Nanobody variants against a SpoIIAA-like protein

Target, a SpoIIAA-like protein from Paracoccaceae: MSCIYTEDKSLPVAEIQVLGRVTEHDMDEILPKLEAFIEKHGTIRIVEVIERFEGFDPTTVLDGVKFDIKHLRNVSHAAVVSDIPWIGFMTRAASTVMPLTVRTFAMSDLEAARAWARAPGA

Starting nanobody, numbered sequentially along the chain: EVQLLESGGGEVQPGGSLRLSCAASGFSFEYFDMHWYRQAPGKQREWVSTITRNGKTDYAESVKGRFTISRDNAKNTLYLQMSSLRAEDTAVYYCARGRYYSGPVYVWGQGTLVTVKP

Structure prediction before any mutation:
Amino acid sequence: MSCIYTEDKSLPVAEIQVLGRVTEHDMDEILPKLEAFIEKHGTIRIVEVIERFEGFDPTTVLDGVKFDIKHLRNVSHAAVVSDIPWIGFMTRAASTVMPLTVRTFAMSDLEAARAWARAPGA
Amino acid sequence: EVQLLESGGGEVQPGGSLRLSCAASGFSFEYFDMHWYRQAPGKQREWVSTITRNGKTDYAESVKGRFTISRDNAKNTLYLQMSSLRAEDTAVYYCARGRYYSGPVYVWGQGTLVTVKP
Repeated sequence: MSCIYTEDKSLPVAEIQVLGRVTEHDMDEILPKLEAFIEKHGTIRIVEVIERFEGFDPTTVLDGVKFDIKHLRNVSHAAVVSDIPWIGFMTRAASTVMPLTVRTFAMSDLEAARAWARAPGA
Repeated sequence: EVQLLESGGGEVQPGGSLRLSCAASGFSFEYFDMHWYRQAPGKQREWVSTITRNGKTDYAESVKGRFTISRDNAKNTLYLQMSSLRAEDTAVYYCARGRYYSGPVYVWGQGTLVTVKP
């Protein structure tokens, strides 16, 4: 697996780490867990750590779109952590049209991203 | 790796009962809908029963009222309780896991043979 899914023990914060190719198996592990987490909390916040990105399996794009449409209002904040320049650019461009608060962070600022996701109101 | 291992098959008389088990590993079992399929000699594989991650069950019309699907998420195990068995139930029974959003069943077990002798 090239993706790691974790949940904060007490806060409605989930973290996804991408360390390579996003496979069908990765999506099958992550999406149902995210859905259950959303069911538990109603609205969640996400930290997305993209250390290395090697593409998607063809079907994972469609699964991602279906998930996003279904849960459009269930994610309030997203911290996107990466040193990959085009991810930062695309994230900032997308944030102007998305219904959630998105911030980008360098990998050196990972702990700041995690702290922001835990307490975004400050 | 995803693995599904069926057991509990065997020979039984008409009207008899068997309980099939499927041990699952390599994935988060509790988050998936699980299925039983069967394939009789010379026939295509057919759907038998489904249990959703939330415990909702569904059955093929040919087995409704005779078969009961269940799961134990603590043991990562899927079950099929078969009762009032008939000769047409003779088949290899397969445990199966589907893909979450994009498709039907794509991971299969090796199968366990159920023979109902006249």

All structures and binding changes here are computed by a prediction model, and none is measured.

1. Arg53→Tyr, in the nanobody's CDR2, underperforms the starting design in silico. A flexible, positively charged side chain gives way to a neutral aromatic one. The model cannot place either version reliably on the target, so no contacts explain the drop. The starting sequence remains the working design.

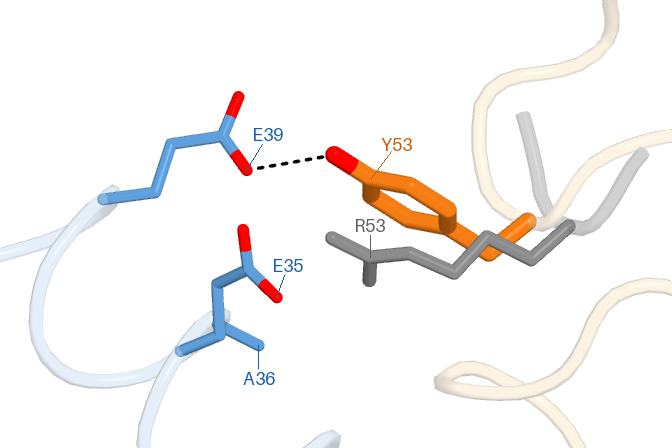
Arg53→Tyr, with the old side chain in gray, the new one in orange, and target residues Glu35, Ala36 and Glu39 in blue. These views use one predicted model apiece and draw its polar contacts as dashes; only those that persist from model to model count as bonds in the text.

2. Tyr31→Glu in CDR1, with Arg99→Asn and Ser102→Asn in CDR3, gives a design that is less likely to bind, by the model. The set removes an aromatic ring and makes the loops more negative. With the binding geometry uncertain before and after, no single substitution can be blamed, and none is kept.

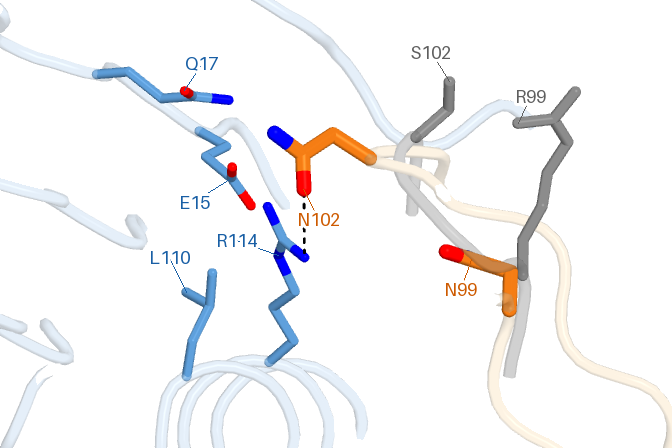
Arg99→Asn and Ser102→Asn, with the old binder overlaid on the new pose beside target Glu15, Gln17, Leu110 and Arg114.

3. Combining Phe32→Tyr (CDR1), Arg53→Tyr (CDR2) and Gly103→Ser (CDR3) is expected to reduce affinity. Each loop gains a hydroxyl group, and CDR3 loses a flexible glycine. The nanobody still has no convincing placement, so it is unclear whether those hydroxyls find partners. The working design is unchanged.

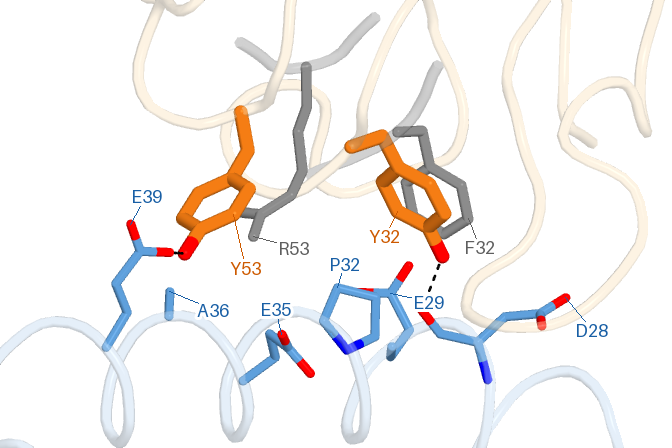
Phe32→Tyr and Arg53→Tyr, shown with target Asp28, Glu29, Pro32, Glu35, Ala36 and Glu39.

4. A design carrying Gly26→Leu and Tyr31→Asp in CDR1 and Tyr100→Phe in CDR3 underperforms in silico and is set aside. Like design 2, it puts an acid at binder position 31, but again alongside other changes. The predicted complex is too uncertain to supply a structural reason.

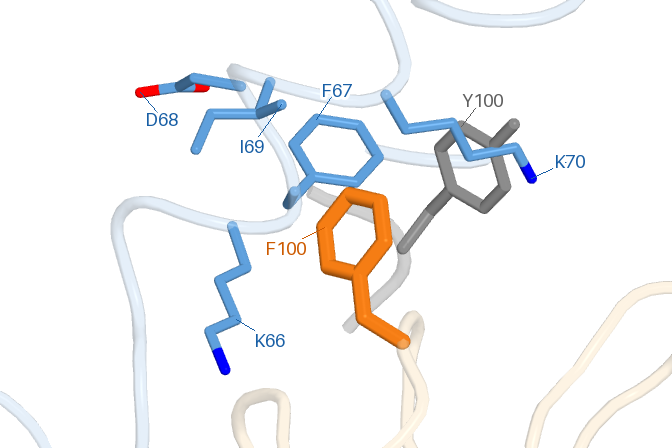
Tyr100→Phe, with the old binder overlaid on the new pose beside target residues Lys66 through Lys70.

5. With Phe32→His (CDR1), Lys56→Gly (CDR2) and Gly98→Arg (CDR3), the nanobody is more likely to bind, by the model. It now settles into a credible position against a helical face of the target. The new His32 rests against target Asp28 and hydrogen-bonds to its backbone, while the binder's Gly56 and Arg98 make no lasting contact. It is tempting to credit the histidine, but this design cannot separate the substitutions, and a residue can matter by shaping its loop without touching the target. All three enter the working design.

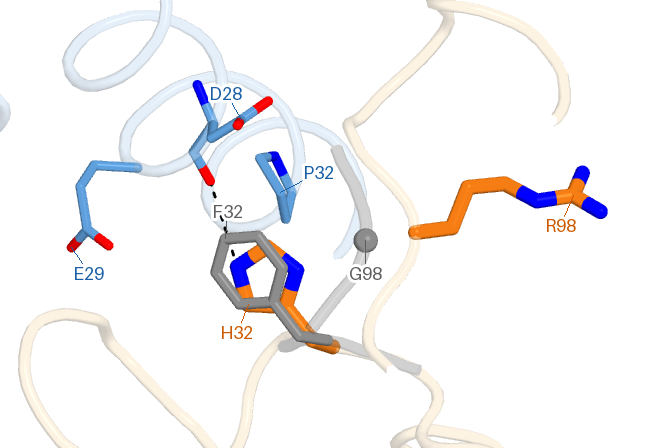
Phe32→His and Gly98→Arg, shown with target Asp28, Glu29 and Pro32.

6. Tyr31→Glu (CDR1), Asn54→Asp (CDR2) and Arg99→Met (CDR3) together are expected to reduce affinity sharply. In the working design, Tyr31 lies against target Pro32, Lys33 and Ala36, and the binder's Asn54 hydrogen-bonds to target Glu39. Binder Arg99 forms salt bridges with target Glu24, Asp28 and Asp63. The variant loses its defined placement, plausibly because it adds acids and removes a positive charge opposite an acidic surface. It is not kept.

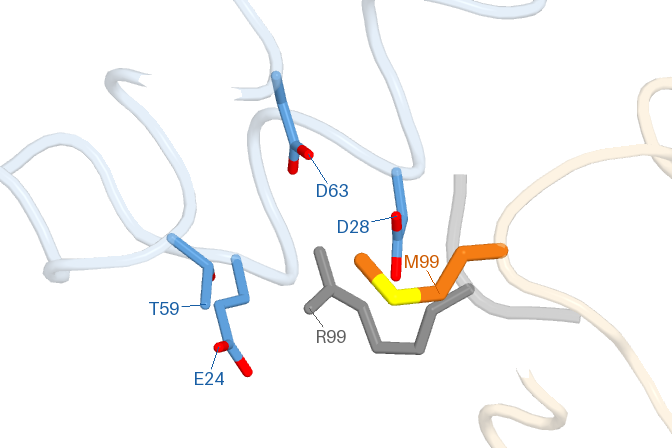
Arg99→Met, superimposed on the earlier design's pose, with target Glu24, Asp28, Thr59 and Asp63.

7. Ser28→Glu (CDR1), Arg53→Tyr (CDR2) and Arg99→Lys (CDR3) make the nanobody far less likely to bind, by the model. Beforehand, binder Ser28 hydrogen-bonds to target Glu29 and Lys33, and binder Arg53 pairs with target Glu39. Afterwards no reliable complex is predicted. The new glutamate may be repelled by target Glu29, and tyrosine cannot make the salt bridge. Lysine keeps the charge at position 99 but lacks arginine's broad guanidinium group, which suits bridging several carboxylates. Any of these could contribute, and the working design stands.

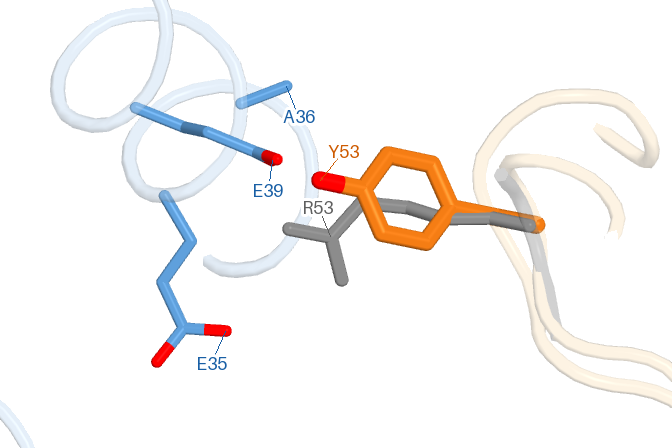
Arg53→Tyr, superimposed on the earlier design's pose, with target Glu35, Ala36 and Glu39.

8. His32→Phe and Gly56→Lys restore two starting residues, and the result outperforms the working design in silico. Binder Phe32 still leans on target Asp28, without histidine's hydrogen bond, and position 56 has no stable target contact either way. Elsewhere, binder Arg99 now also packs against target Asp28, while binder Tyr31 leaves target Ala36 and binder Arg53 loses its salt bridge to target Glu39. Both reversions are carried forward. The working design now differs from the start only by Gly98→Arg, which isolates that substitution as a source of improvement. Since Arg98 has no steady partner on the target, it may act by restricting CDR3 flexibility or by adding positive charge near an acidic site.

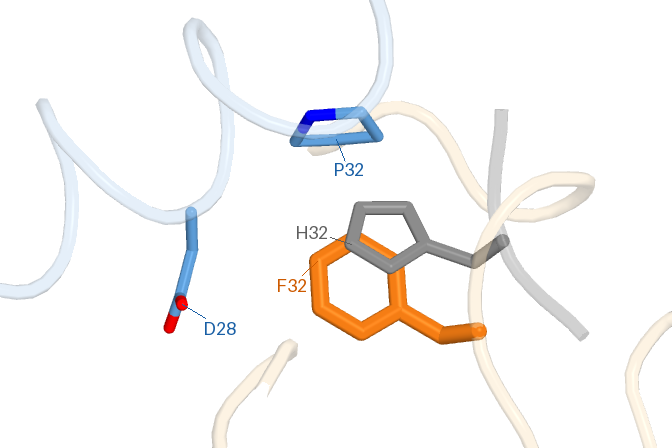
His32→Phe, shown with target Asp28 and Pro32.

9. Pairing Tyr31→Glu with Arg99→Ala is expected to reduce affinity greatly. The first removes the ring that covers target Pro32 and Lys33. The second removes the side chain that bridges target Glu24, Asp28 and Asp63 and hydrogen-bonds to target Thr59, none of which a methyl group can do. The model no longer finds a dependable binding mode. The loss cannot be divided between the substitutions, and both are dropped.

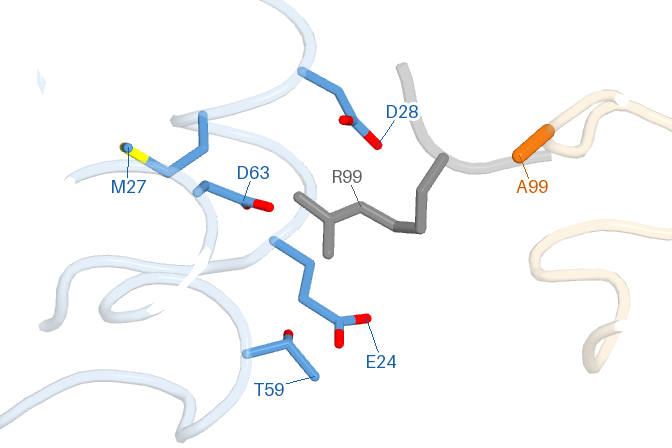
Arg99→Ala, superimposed on the earlier design's pose, with target Glu24, Met27, Asp28, Thr59 and Asp63.

10. The design with Phe32→Lys in CDR1 and Arg97→Asn and Arg99→Phe in CDR3 underperforms badly in silico. All three original residues converge on target Asp28, the phenylalanine by packing and the arginines through salt bridges. Without them the nanobody's position becomes uncertain. A lysine in CDR1 does not rescue the set, which suggests that it matters where the positive charge sits. The working design keeps its residues.

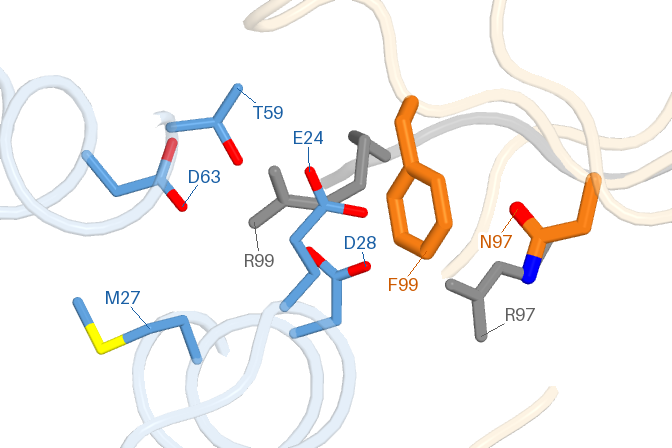
Arg99→Phe and Arg97→Asn, superimposed on the earlier design's pose, with target Glu24, Met27, Asp28, Thr59 and Asp63.

11. Pro104→Arg, alone in CDR3, leaves predicted affinity about the same. The proline has no regular contact with the target, whereas the arginine reaches target Glu24 and forms a salt bridge. That acid already pairs with binder Arg99, so another partner may add little, or the gain may be offset by losing proline's rigidity. An extra contact need not mean a better design, and Pro104 stays.

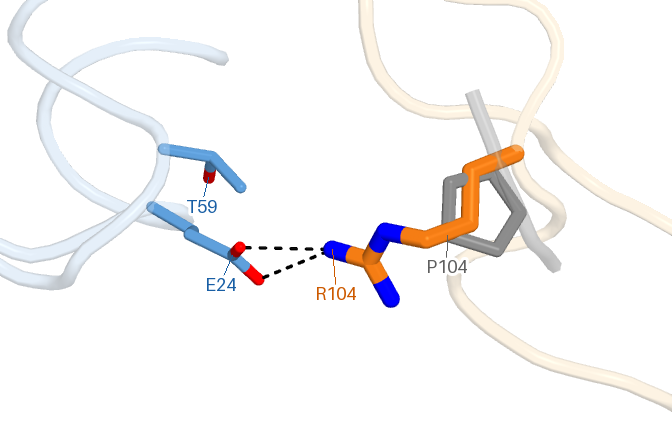
Pro104→Arg, shown with target Glu24 and Thr59.

12. When Phe32→Tyr accompanies Pro104→Arg, the nanobody is much less likely to bind, by the model. Binder Arg104 again pairs with target Glu24, and since that change is neutral alone, the tyrosine is the likely cause. Its ring packs against target Pro32 instead of Asp28, and it hydrogen-bonds to the side chain and backbone of target Glu29. Meanwhile, binder Ser28 loses its backbone hydrogen bond to target Glu29, binder Tyr100 stops packing against target Asp28, and binder Tyr101 loses its hydrogen bond to target Glu35. The added hydroxyl seems to be satisfied at the expense of the surrounding interface. Neither substitution is kept.

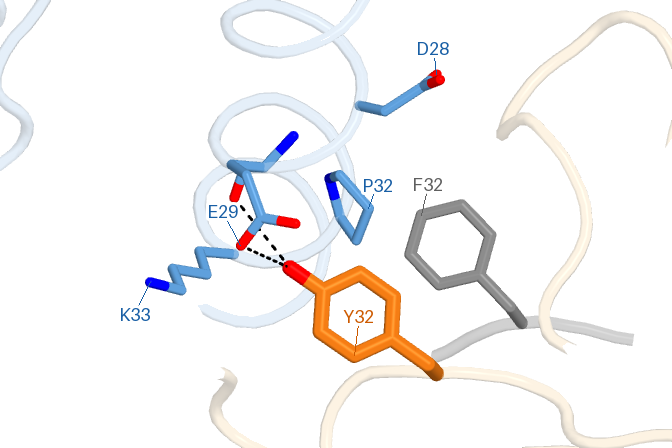
Phe32→Tyr, shown with target Asp28, Glu29, Pro32 and Lys33.

13. Asn54→Thr in CDR2 is expected to enhance affinity. In the current working design the asparagine no longer holds a steady contact with the target, and the threonine makes none either, so contacts do not explain the gain. A β-branched side chain might favor a useful loop conformation, though that is conjecture. Thr54 joins the working design.

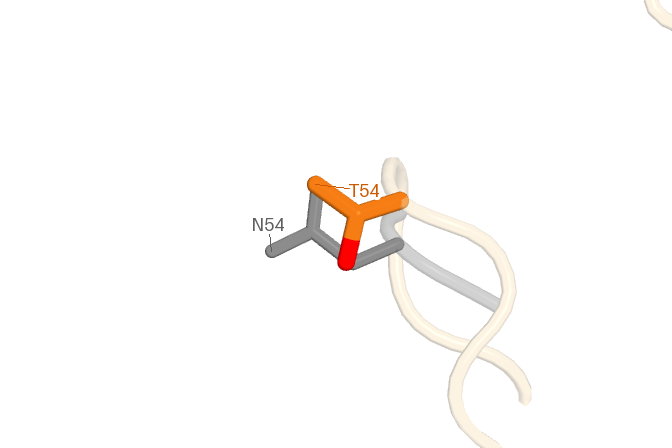
Asn54→Thr, with no target residue close enough to be drawn.

14. Tyr31→Val in CDR1 plus Arg97→Ser in CDR3 underperforms by a wide margin in silico. Valine is hydrophobic but probably too short to cover target Pro32 and Lys33 as the ring does, and serine cannot replace the salt bridge to target Asp28. The variant has no trustworthy placement. Either loss could be responsible, and both substitutions are discarded.

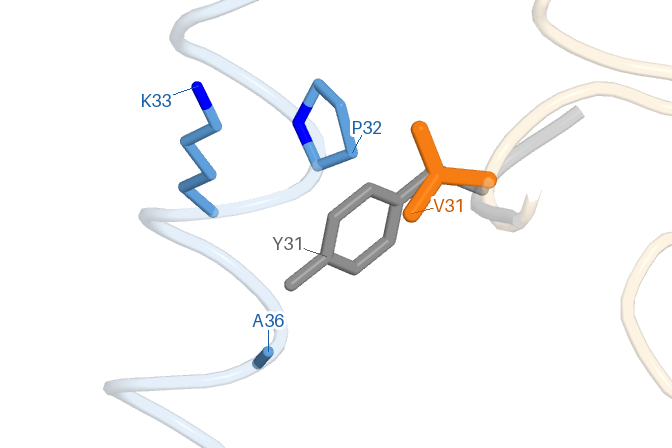
Tyr31→Val, superimposed on the earlier design's pose, with target Pro32, Lys33 and Ala36.

15. The single CDR1 substitution Ser28→Asp leaves the nanobody far less likely to bind, by the model. The serine hydrogen-bonds to target Glu29 through both its backbone and its hydroxyl, and with aspartate the complex is no longer well defined. The likely reason is that a hydrogen-bond donor has become a negative charge facing another negative charge. This also fits the glutamate at the same position in design 7. The binder retains Ser28.

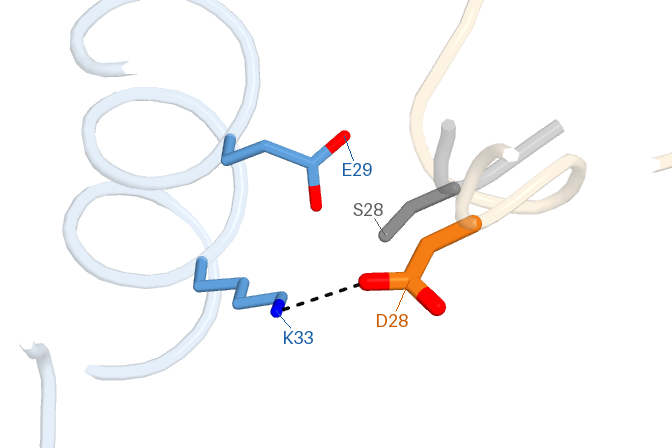
Ser28→Asp, shown with target Glu29 and Lys33.

16. Tyr101→Asn in CDR3 is expected to reduce affinity severely. The tyrosine nestles among target Leu31, Glu35, Asp63, Lys66 and Phe67, spanning two helical segments, and hydrogen-bonds to that same Glu35. With asparagine, the model cannot settle on a binding position. A small amide can form hydrogen bonds but offers little packing surface, so the ring's size and reach appear important. Tyr101 stays in the working design.

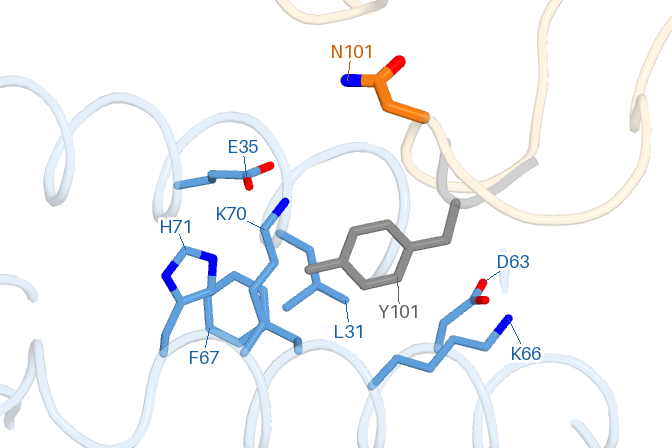
Tyr101→Asn, shown with target Leu31, Glu35, Asp63, Lys66, Phe67, Lys70 and His71.

17. With Arg99→Lys, Pro104→Arg and Val105→Ile, all in CDR3, the design strongly underperforms in silico. Of the original residues only Arg99 consistently engages the target, at Glu24, Asp28, Thr59 and Asp63, and the variant cannot be placed with confidence. Pro104→Arg is neutral in design 11 and Val105→Ile is conservative, so suspicion falls on the lysine, although it is not tested alone. Charge may be insufficient here without arginine's shape. The set is not adopted.

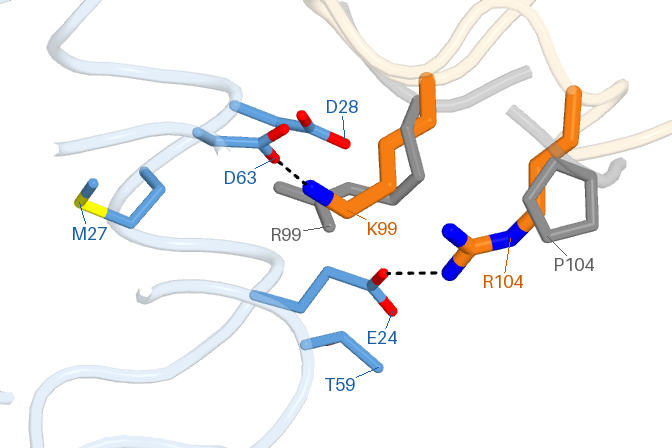
Arg99→Lys and Pro104→Arg, shown with target Glu24, Met27, Asp28, Thr59 and Asp63.

18. Phe32→Arg in CDR1 gives a design that is much less likely to bind, by the model. Although the phenylalanine sits against target Asp28, the arginine forms no salt bridge there and lies against target Pro32 instead. The binder's Tyr31 and Arg53 gain contact with target Ala36, and Arg53 also pairs with target Glu39. However, binder Arg99 loses its salt bridge to target Glu24 and its packing against target Glu24 and Asp28. As in design 12, gains near target Ala36 and Glu39 seem a poor exchange for CDR3 contacts. Phe32 is kept.

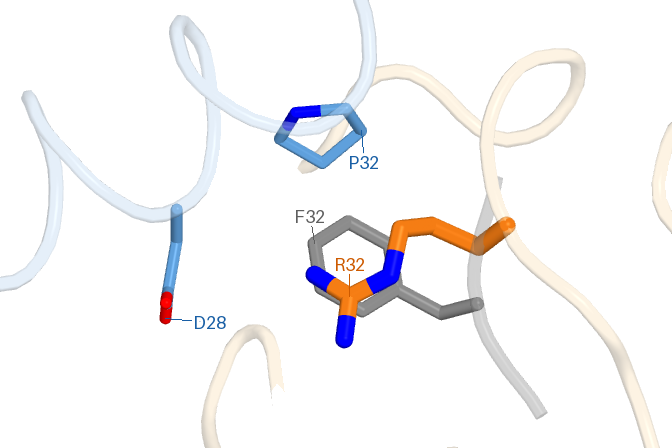
Phe32→Arg, shown with target Asp28 and Pro32.

The best of the series is design 13, which differs from the start by Asn54→Thr and Gly98→Arg. It far outperforms the starting nanobody in silico, although the model is only moderately confident of its interface.

Final sequence: EVQLLESGGGEVQPGGSLRLSCAASGFSFEYFDMHWYRQAPGKQREWVSTITRTGKTDYAESVKGRFTISRDNAKNTLYLQMSSLRAEDTAVYYCARRRYYSGPVYVWGQGTLVTVKP

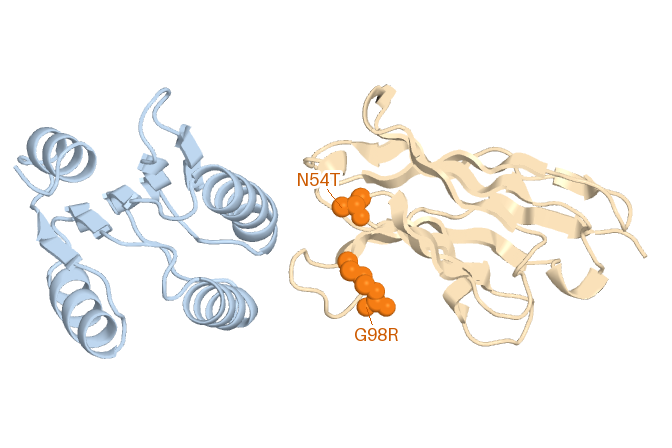
The whole final complex, with the target in pale blue, the binder in pale orange, and the side chains that differ from the start as orange spheres.

Against this target, the predictions favor a binder that meets an acidic helical face with well-placed arginines and aromatic rings. In CDR3, Arg97 pairs with target Asp28, and Arg99 bridges target Glu24, Asp28 and Asp63. Every design replacing either arginine fares worse, though always with other substitutions present. Binder position 101 appears to need a large ring, with tyrosine reaching between target Leu31 and Phe67. Binder Tyr100 lies along target Asp28, Leu31, Pro32 and Glu35, and binder Tyr106 rests on target Glu24, but neither is tested alone.

In CDR1, the model prefers a small hydrogen-bond donor, serine, at position 28, a tyrosine at 31 over target Pro32 and Lys33, and a phenylalanine at 32 against target Asp28. The binder's Arg98 and Thr54 are also favored, despite making no steady contact.

The predictions argue against acids at binder position 28 and probably 31, tyrosine or arginine at 32, a small polar residue at 101, and treating lysine as equivalent to arginine at 99. They also disfavor new contacts that come at the cost of the existing CDR3 interactions.